The binder, an antibody Fv, covers a patch of β-strands on large ribosomal subunit protein bL17 from Polynucleobacter asymbioticus, along with neighboring helical residues and an acidic loop near the C-terminus. All structures and effects are computed, by comparing predicted interfaces, and none is measured.

Target: MRHGNGLRKLNRTSSHRLAMLRNMSNSLLEHEVIKTTLPKAKELRMVVEPLITLGKKDNLANRRLAFNRTRDRDIVTKLFTELGPRYATRPGGYLRILKFGFRHGDNAPMALVELVDRPEVEETAVVAE

Starting design: VH: QVQLQESGPGLVKPSETLSLTCTVSGFSLTRHSWHWVRQAPGKGLEWLGVIINGRVDVYNTPFTSRLTISVDTSKNQFSLKLSSVTAADTAVYYCARSGSYGLAHWGQGTLVTVSS VL: EIVLTQSPDFQSVTPKEKVTITCRASQSLSIRVHWYQQKPDQSPKLLIKHISTLESGIPSRFSGSGSGTDFTLTINSLEAEDAATYYCQQDQWLPFTFGQGTKLEIK

Predicted starting complex, target first:
Amino acid sequence: MRHGNGLRKLNRTSSHRLAMLRNMSNSLLEHEVIKTTLPKAKELRMVVEPLITLGKKDNLANRRLAFNRTRDRDIVTKLFTELGPRYATRPGGYLRILKFGFRHGDNAPMALVELVDRPEVEETAVVAE
Amino acid sequence: QVQLQESGPGLVKPSETLSLTCTVSGFSLTRHSWHWVRQAPGKGLEWLGVIINGRVDVYNTPFTSRLTISVDTSKNQFSLKLSSVTAADTAVYYCARSGSYGLAHWGQGTLVTVSS
Amino acid sequence: EIVLTQSPDFQSVTPKEKVTITCRASQSLSIRVHWYQQKPDQSPKLLIKHISTLESGIPSRFSGSGSGTDFTLTINSLEAEDAATYYCQQDQWLPFTFGQGTKLEIK
């Protein structure tokens, strides 16, 4: 007797989790900061950092792969025109995860996830007297 | 150059809400991290909270029930509201900005006294 | 919450001396430790970011070092203008925290 239902459950669970992670990764790529649980933050890193690495080399194959993973044209554009170039010289580690508190109710450990930033000061700032 | 300026009442009555505004020039509030820090007279620095990219707020644990940080992008201002104040909330309040590391830009600070 | 404990709380120092201020964290930190200088009636000023990187415009007599739980700010040849209170800060773990401060006075 075969347990084909187990494989279908696994596929259905994987599709639901992948859709959730895609939505979270698109939110992080768009806004560059989110709040989530610590386990989800760690999973999110595994999804988002390869996407940023993919954005470092702009070609049709890579744009197609990014679209298949994000399903969002504006996110793909941002990956290749902004994020990839921003991190071009960094070999990895484009996110930081900051642990904080616990969620009300279920006491889940919470985290802030953000993209690692650029140099602090822009030369376009107006000099005060 | 980035400039931050705190404004608001210097005197607040106990049990009322302390309300401060930080006016920012040189940067949009939709980028970077925007902090409130306070310093009671003769004491050290206390981090209150942050709003990041104008949308994600995080507060220090003792303040989670009383503190709200918000943004008005049309005025390029971010604000602090601290409810149910007591004499222990008397301090100099600073707004500050960080990007990737450290609080590189600070306002001049404003003293708020909680007294009858 | 990460507690940062500075030592000493207070030090009276002579110009041109080497001054060392320590900051000990209650848990191990990686690189997100920063140092600030605050003169009387002034806002804090960022001196050193990420343990050892000087902020733009900070004199080279200031240096930072450390790893794990132990971090150090060093002033190699103290100037009179360095009389101030110094704070370490971590922004690796929420909530962000400051040390209690170290006040330096000139003899």

Numbering is sequential along each chain. Binder residues carry the prefix H: (heavy) or L: (light), and unprefixed residues belong to the target. Each round mutates the template, the best design so far.

Round 1 tests H:Asp57Glu/H:Ser100Glu/L:Arg32Tyr. H:Asp57 forms a salt bridge with Lys35, H:Ser100 hydrogen-bonds to the backbone of Asp117 and Arg118, and L:Arg32 lies against Arg96. With these mutations, predicted association seems to hold, and the template stays. The pose shifts and H:Glu57 keeps the bridge. L:Tyr32 removes a like-charge pairing while H:Glu100 creates one with Glu120, so the effects may cancel.

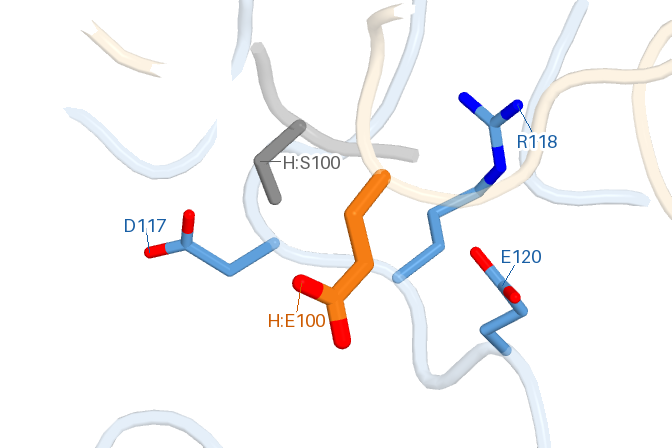
H:Ser100Glu near Asp117, Arg118 and Glu120, with the old side chain gray, the new one orange and target residues blue. The close-ups each come from a single predicted structure, whose polar contacts are dashed; the text counts only contacts that most of the models share.

Round 2 isolates H:Ser100Glu, replacing the serine beside Asp117 and Arg118. This mutation within CDR-H3 has a neutral influence on predicted binding and is not kept. In a shifted pose, glutamate preserves the hydrogen bonds but brings its charge near Asp117, a cost perhaps offset by new bonds elsewhere to Arg118 and Glu122.

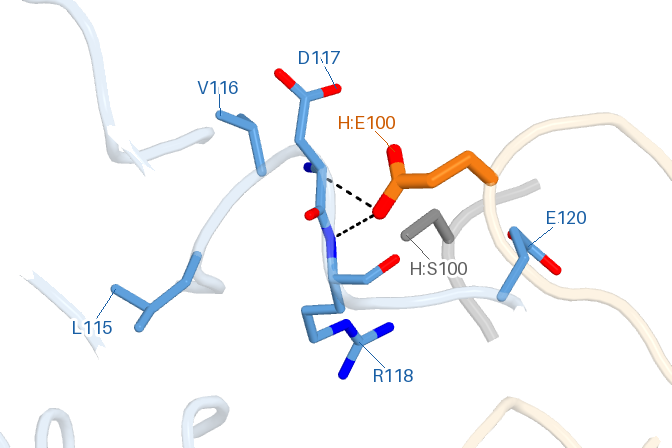
H:Ser100Glu with Leu115 through Arg118 and Glu120.

Round 3 isolates L:Arg32Tyr, replacing the arginine that rests against Arg96. Introducing it yields a slight improvement in predicted binding, and the variant becomes the template. Tyrosine still packs against Arg96, now joined by H:Tyr101. A neutral ring probably keeps the contact without the repulsion between positive charges.

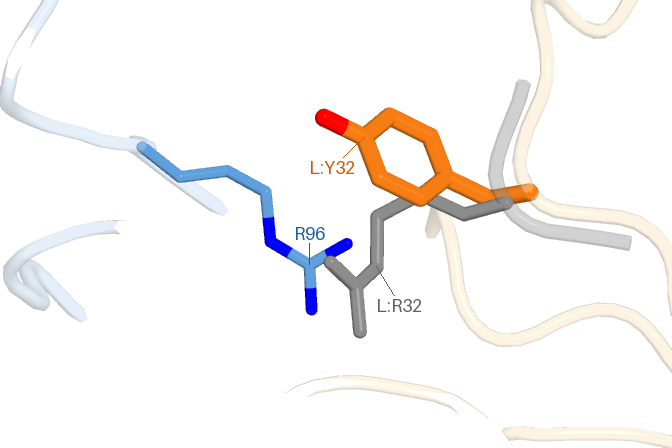
L:Arg32Tyr beside Arg96.

Round 4 combines H:Ile52Thr/H:Val58Ile/L:Trp93Asp/L:Leu94Phe. H:Ile52 contacts Val33 and Leu112, H:Val58 grazes Phe100 and Leu112, L:Trp93 skims Ile97 and Lys99, and L:Leu94 covers Leu98, Phe100 and Leu112. The computed effect is favorable for binding, and the whole set is carried forward. H:Thr52 retains Val33, H:Ile58 settles against Phe100 and Leu112, and L:Asp93 hydrogen-bonds to the Lys99 backbone. L:Phe94 adds packing and a main-chain hydrogen bond with Lys99. Fuller hydrophobic coverage and a better-anchored strand plausibly contribute, though no single mutation can be credited.

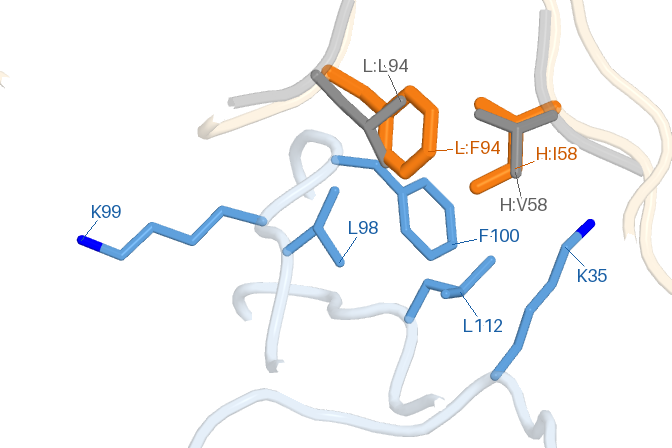
L:Leu94Phe and H:Val58Ile with Lys35, Leu98, Lys99, Phe100 and Leu112.

Round 5 applies H:Ser28Pro/H:Trp34Leu/L:Asp91Ser. H:Ser28 brushes Glu122, H:Trp34 has no stable target contact, and L:Asp91 holds Arg96 through a salt bridge and a backbone hydrogen bond. With this set, modelled association appears steady, leaving the template unchanged. L:Ser91 keeps only the backbone bond, and H:Asp57 also loses its bridge. Packing of H:Pro28 on Glu122 and a bridge from H:Arg31 to Glu123 may compensate.

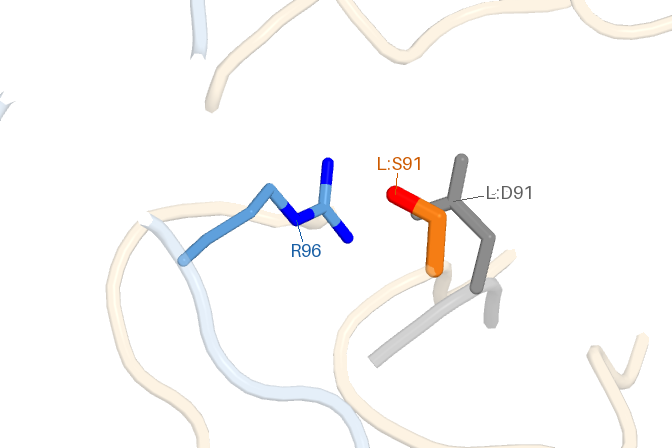
L:Asp91Ser beside Arg96.

Round 6 makes L:Phe94Asp, replacing the ring that spans Leu98, Lys99, Phe100 and Leu112. This mutation within CDR-L3 strongly disfavors predicted binding and is dropped. The binder can no longer be placed reliably, so new contacts cannot be assigned. The likely cause is lost packing together with the cost of burying a carboxylate on a hydrophobic patch.

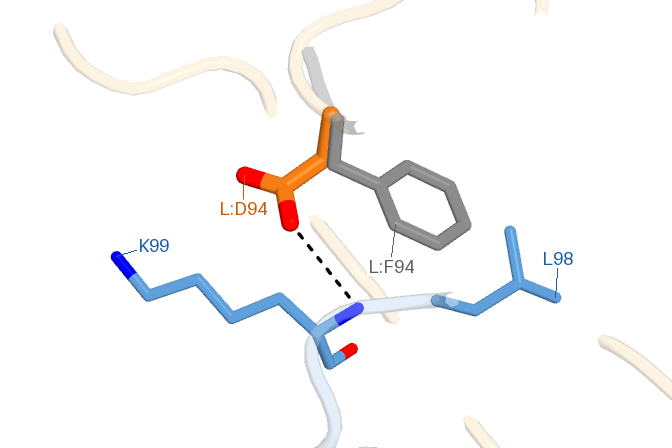
L:Phe94Asp near Leu98 and Lys99, with the old binder superimposed on the new pose.

Round 7 tests H:Ser28Pro/H:Gly102Ala/L:Asp91Ser. H:Ser28 grazes Glu122, H:Gly102 makes no lasting target contact, and L:Asp91 pairs with Arg96. Introducing the set gives a slight improvement in computed binding and a new template. H:Pro28 and H:Ala102 add no direct contact, and L:Ser91 gives up the salt bridge. However, H:Tyr101 leaves Asp117 to pack against Leu98 and hydrogen-bond to Glu114. The adjacent alanine may steady this arrangement, although it is not tested alone.

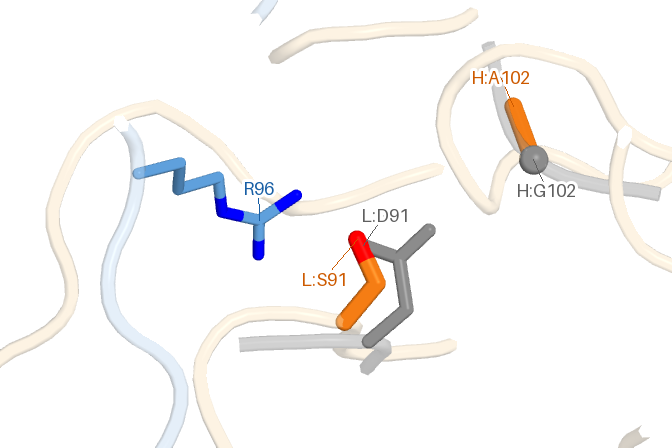
L:Asp91Ser and H:Gly102Ala with Arg96.

Round 8 combines H:Ile58Trp/H:Ser100Gln/L:Asp93Glu. H:Ile58 sits against Lys35, Phe100 and Leu112, H:Ser100 now only skims Arg96 and Glu120, and L:Asp93 bonds to the Lys99 backbone. The predicted effect is strongly unfavorable for binding, and the template stands. H:Trp58 retains only Phe100, L:Glu93 scarcely reaches Lys99, and L:Phe94 loses both Leu112 and its main-chain bond. The larger side chains may disturb the fit along the strands, outweighing new bonds from H:Gln100 to Arg96 and Asp117.

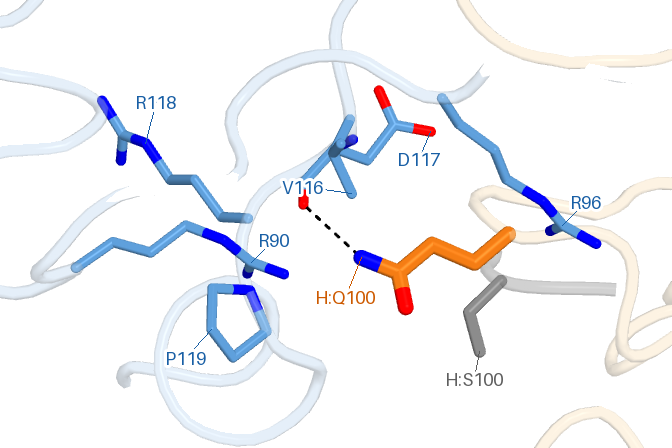
H:Ser100Gln with Arg90, Arg96 and Val116 through Pro119.

Round 9 applies H:Pro28Ser/H:Ile58Val/L:Val33Leu/L:Phe94Leu. H:Pro28 brushes Glu122, L:Val33 lacks a steady target partner, and H:Ile58 and L:Phe94 share Phe100 and Leu112. With these mutations, predicted association seems to hold, and none is adopted. H:Val58 keeps only Phe100, but H:Val56 picks up Leu112, and L:Leu94 preserves the main-chain bond and most of the packing. Smaller hydrophobic residues apparently suffice in this background.

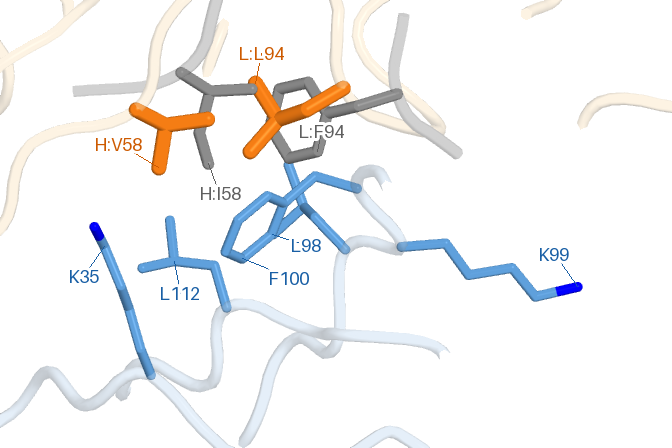
L:Phe94Leu and H:Ile58Val with Lys35, Leu98, Lys99, Phe100 and Leu112.

Round 10 tests H:His32Phe/H:Trp34Leu/H:Ile58Val. H:His32 bonds to the Pro119 backbone and rests on Glu120, H:Trp34 lacks stable target contact, and H:Ile58 meets Lys35, Phe100 and Leu112. This set within the heavy-chain loops disfavors modelled binding and is discarded. H:Phe32 stays on Glu120 without the hydrogen bond, and H:Val58 contacts only Phe100. These losses may add up.

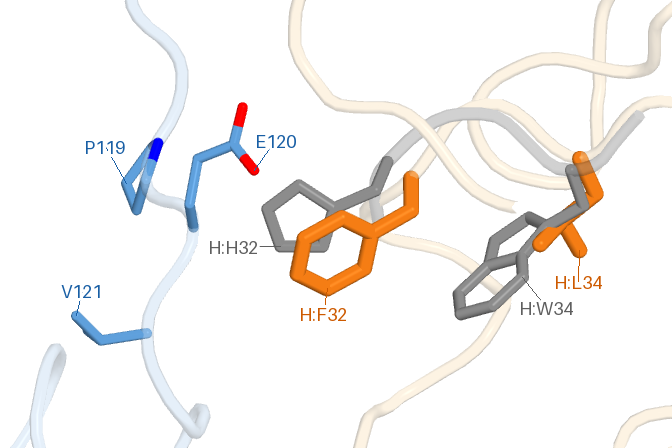
H:His32Phe and H:Trp34Leu with Pro119, Glu120 and Val121.

Round 11 makes L:Val33Leu, at a CDR-L1 position with no steady target partner. Introducing it brings no appreciable shift in predicted binding, so the template remains. Leucine likewise stays off the target, which probably explains the tolerance.

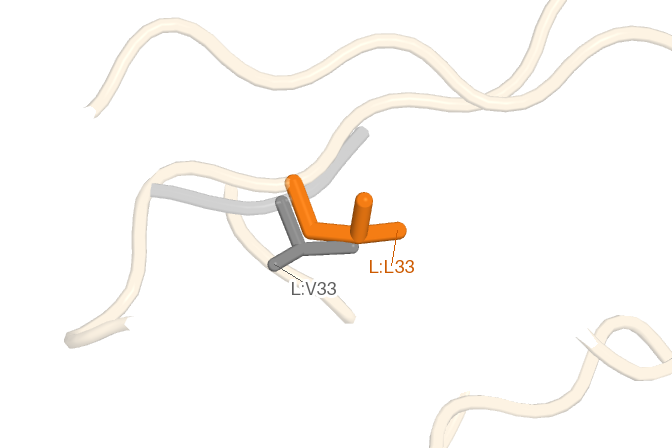
L:Val33Leu, with no target residue near enough to draw.

Round 12 combines H:His32Phe/H:Thr52Val/H:Arg55Val. H:His32 bonds to Pro119, H:Thr52 touches Val33, and H:Arg55 hydrogen-bonds to His31. The computed effect is neutral for binding, and the set is not retained. Both valines preserve packing, H:Phe32 extends onto Val121, and H:Asn53 bonds to Arg118, perhaps balancing the lost hydrogen bonds.

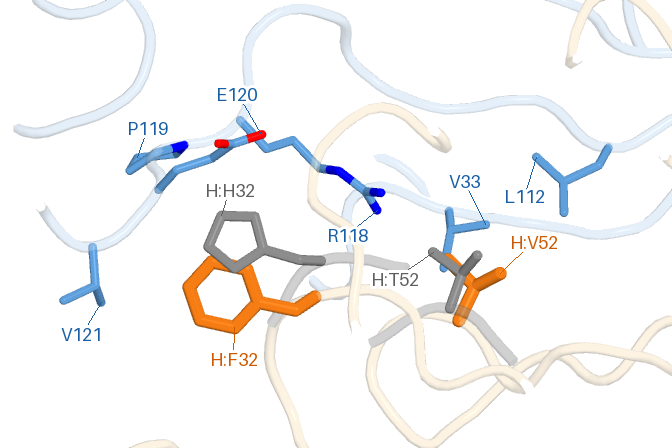
H:His32Phe and H:Thr52Val with Val33, Leu112 and Arg118 through Val121.

Round 13 applies H:Pro28Ser/H:His32Tyr/H:Tyr101His/L:Ser91Asp. H:Pro28 grazes Glu122, H:His32 engages Pro119 and Glu120, H:Tyr101 covers Leu98 and Glu114, and the L:Ser91 backbone bonds to Arg96. With these mutations, predicted association seems to deteriorate, and the template stays. H:His101 bonds to Glu114 but loses the packing, while H:Tyr32 bonds to Val121 instead of Pro119. Reduced coverage of the strands may outweigh the restored salt bridge from L:Asp91 to Arg96.

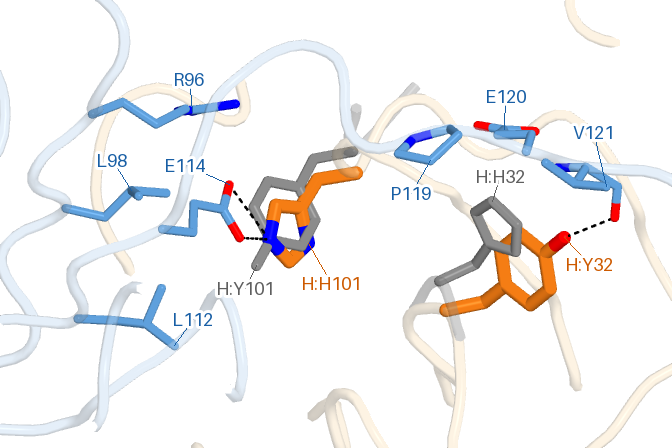
H:His32Tyr and H:Tyr101His with Arg96, Leu98, Leu112, Glu114 and Pro119 through Val121.

Round 14 isolates H:Trp34Leu, where tryptophan makes no lasting target contact. This mutation within CDR-H1 has a neutral influence on modelled binding and is not kept. Leucine makes no such contact either, and its neutrality suggests that it does not by itself explain round 10.

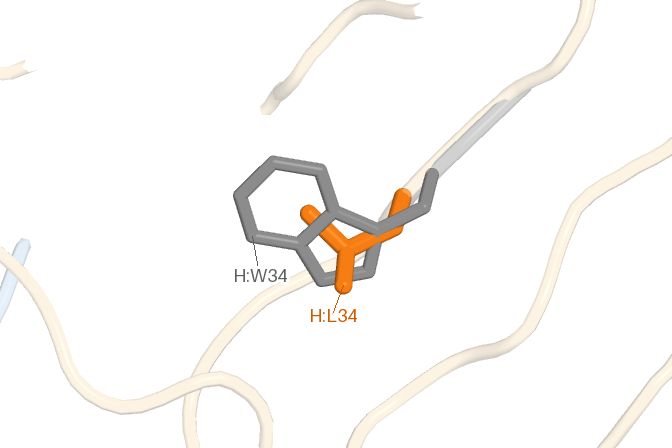
H:Trp34Leu, with no target residue within drawing range.

Round 15 tests H:Thr52Val/H:Gly99Ser/L:Tyr32Trp. H:Thr52 contacts Val33, H:Gly99 skims Arg118 and Glu120, and L:Tyr32 lies on Arg96. Introducing these leaves predicted binding about level, and the template is retained. Valine and tryptophan keep their predecessors' partners. H:Ser99 gains a hydrogen bond to Glu120, possibly offset by contacts lost at His31 and Lys35.

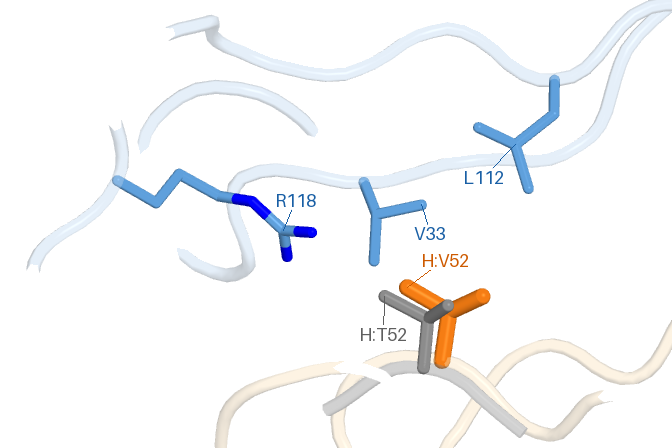
H:Thr52Val with Val33, Leu112 and Arg118.

Round 16 combines H:Pro28Ser/H:His32Phe/H:Arg55Val/H:Gly99Ser. H:Pro28 and H:Gly99 lightly touch the acidic loop, while H:His32 and H:Arg55 hydrogen-bond to Pro119 and His31, respectively. The predicted effect is unfavorable for binding, and the set is dropped. Those bonds disappear, H:Val55 hardly reaches His31, and H:Ser99 gains no firm contact. Looser packing may matter, but the contacts do not fully explain the difference from round 12.

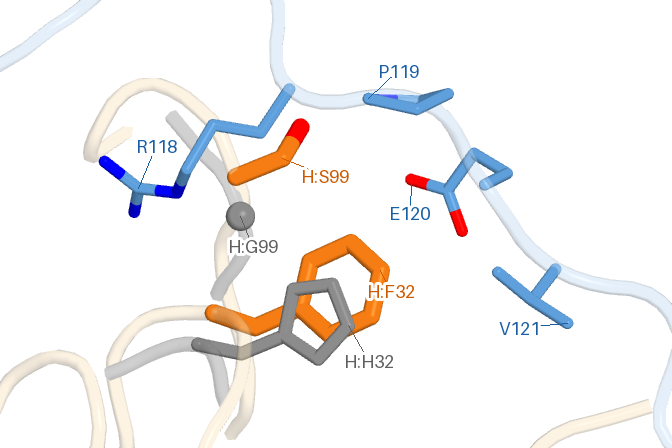
H:His32Phe and H:Gly99Ser with Arg118 through Val121.

The best design overall is the round 7 template, which also carries the mutations of rounds 3 and 4. It has a confidently modelled interface and is predicted to bind far better than the start.

Final design: VH: QVQLQESGPGLVKPSETLSLTCTVSGFPLTRHSWHWVRQAPGKGLEWLGVITNGRVDIYNTPFTSRLTISVDTSKNQFSLKLSSVTAADTAVYYCARSGSYALAHWGQGTLVTVSS VL: EIVLTQSPDFQSVTPKEKVTITCRASQSLSIYVHWYQQKPDQSPKLLIKHISTLESGIPSRFSGSGSGTDFTLTINSLEAEDAATYYCQQSQDFPFTFGQGTKLEIK

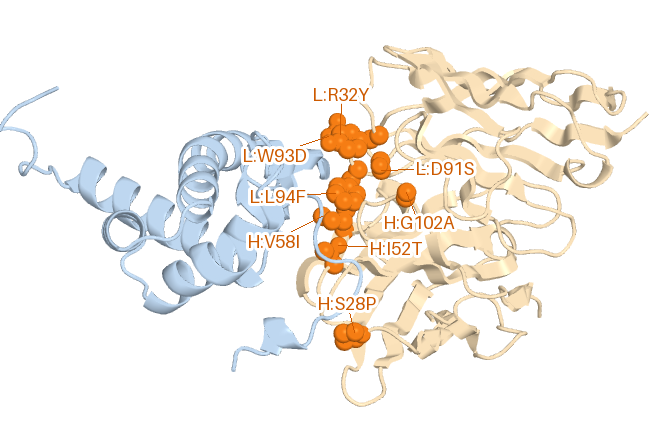
The whole final complex, with the target pale blue, the binder pale orange and side chains that differ from the start as orange spheres.

For this target, the predictions favor hydrophobic coverage of Leu98, Phe100 and Leu112, supplied by phenylalanine or leucine at L:94, isoleucine or valine at H:58, and tyrosine at H:101, which also bonds to Glu114. Around this center, they favor aspartate at L:93 for the Lys99 backbone, an acid at H:57 for Lys35, a small branched residue at H:52 for Val33, and a neutral aromatic at L:32 for Arg96. At the acidic loop, H:Arg97 pairs with Glu120, and histidine is the safer choice at H:32, although its replacements appear only in combinations. The predictions argue most clearly against aspartate at L:94, mildly against arginine at L:32, and more tentatively against enlarging H:58 and L:93 together or shrinking H:Tyr101.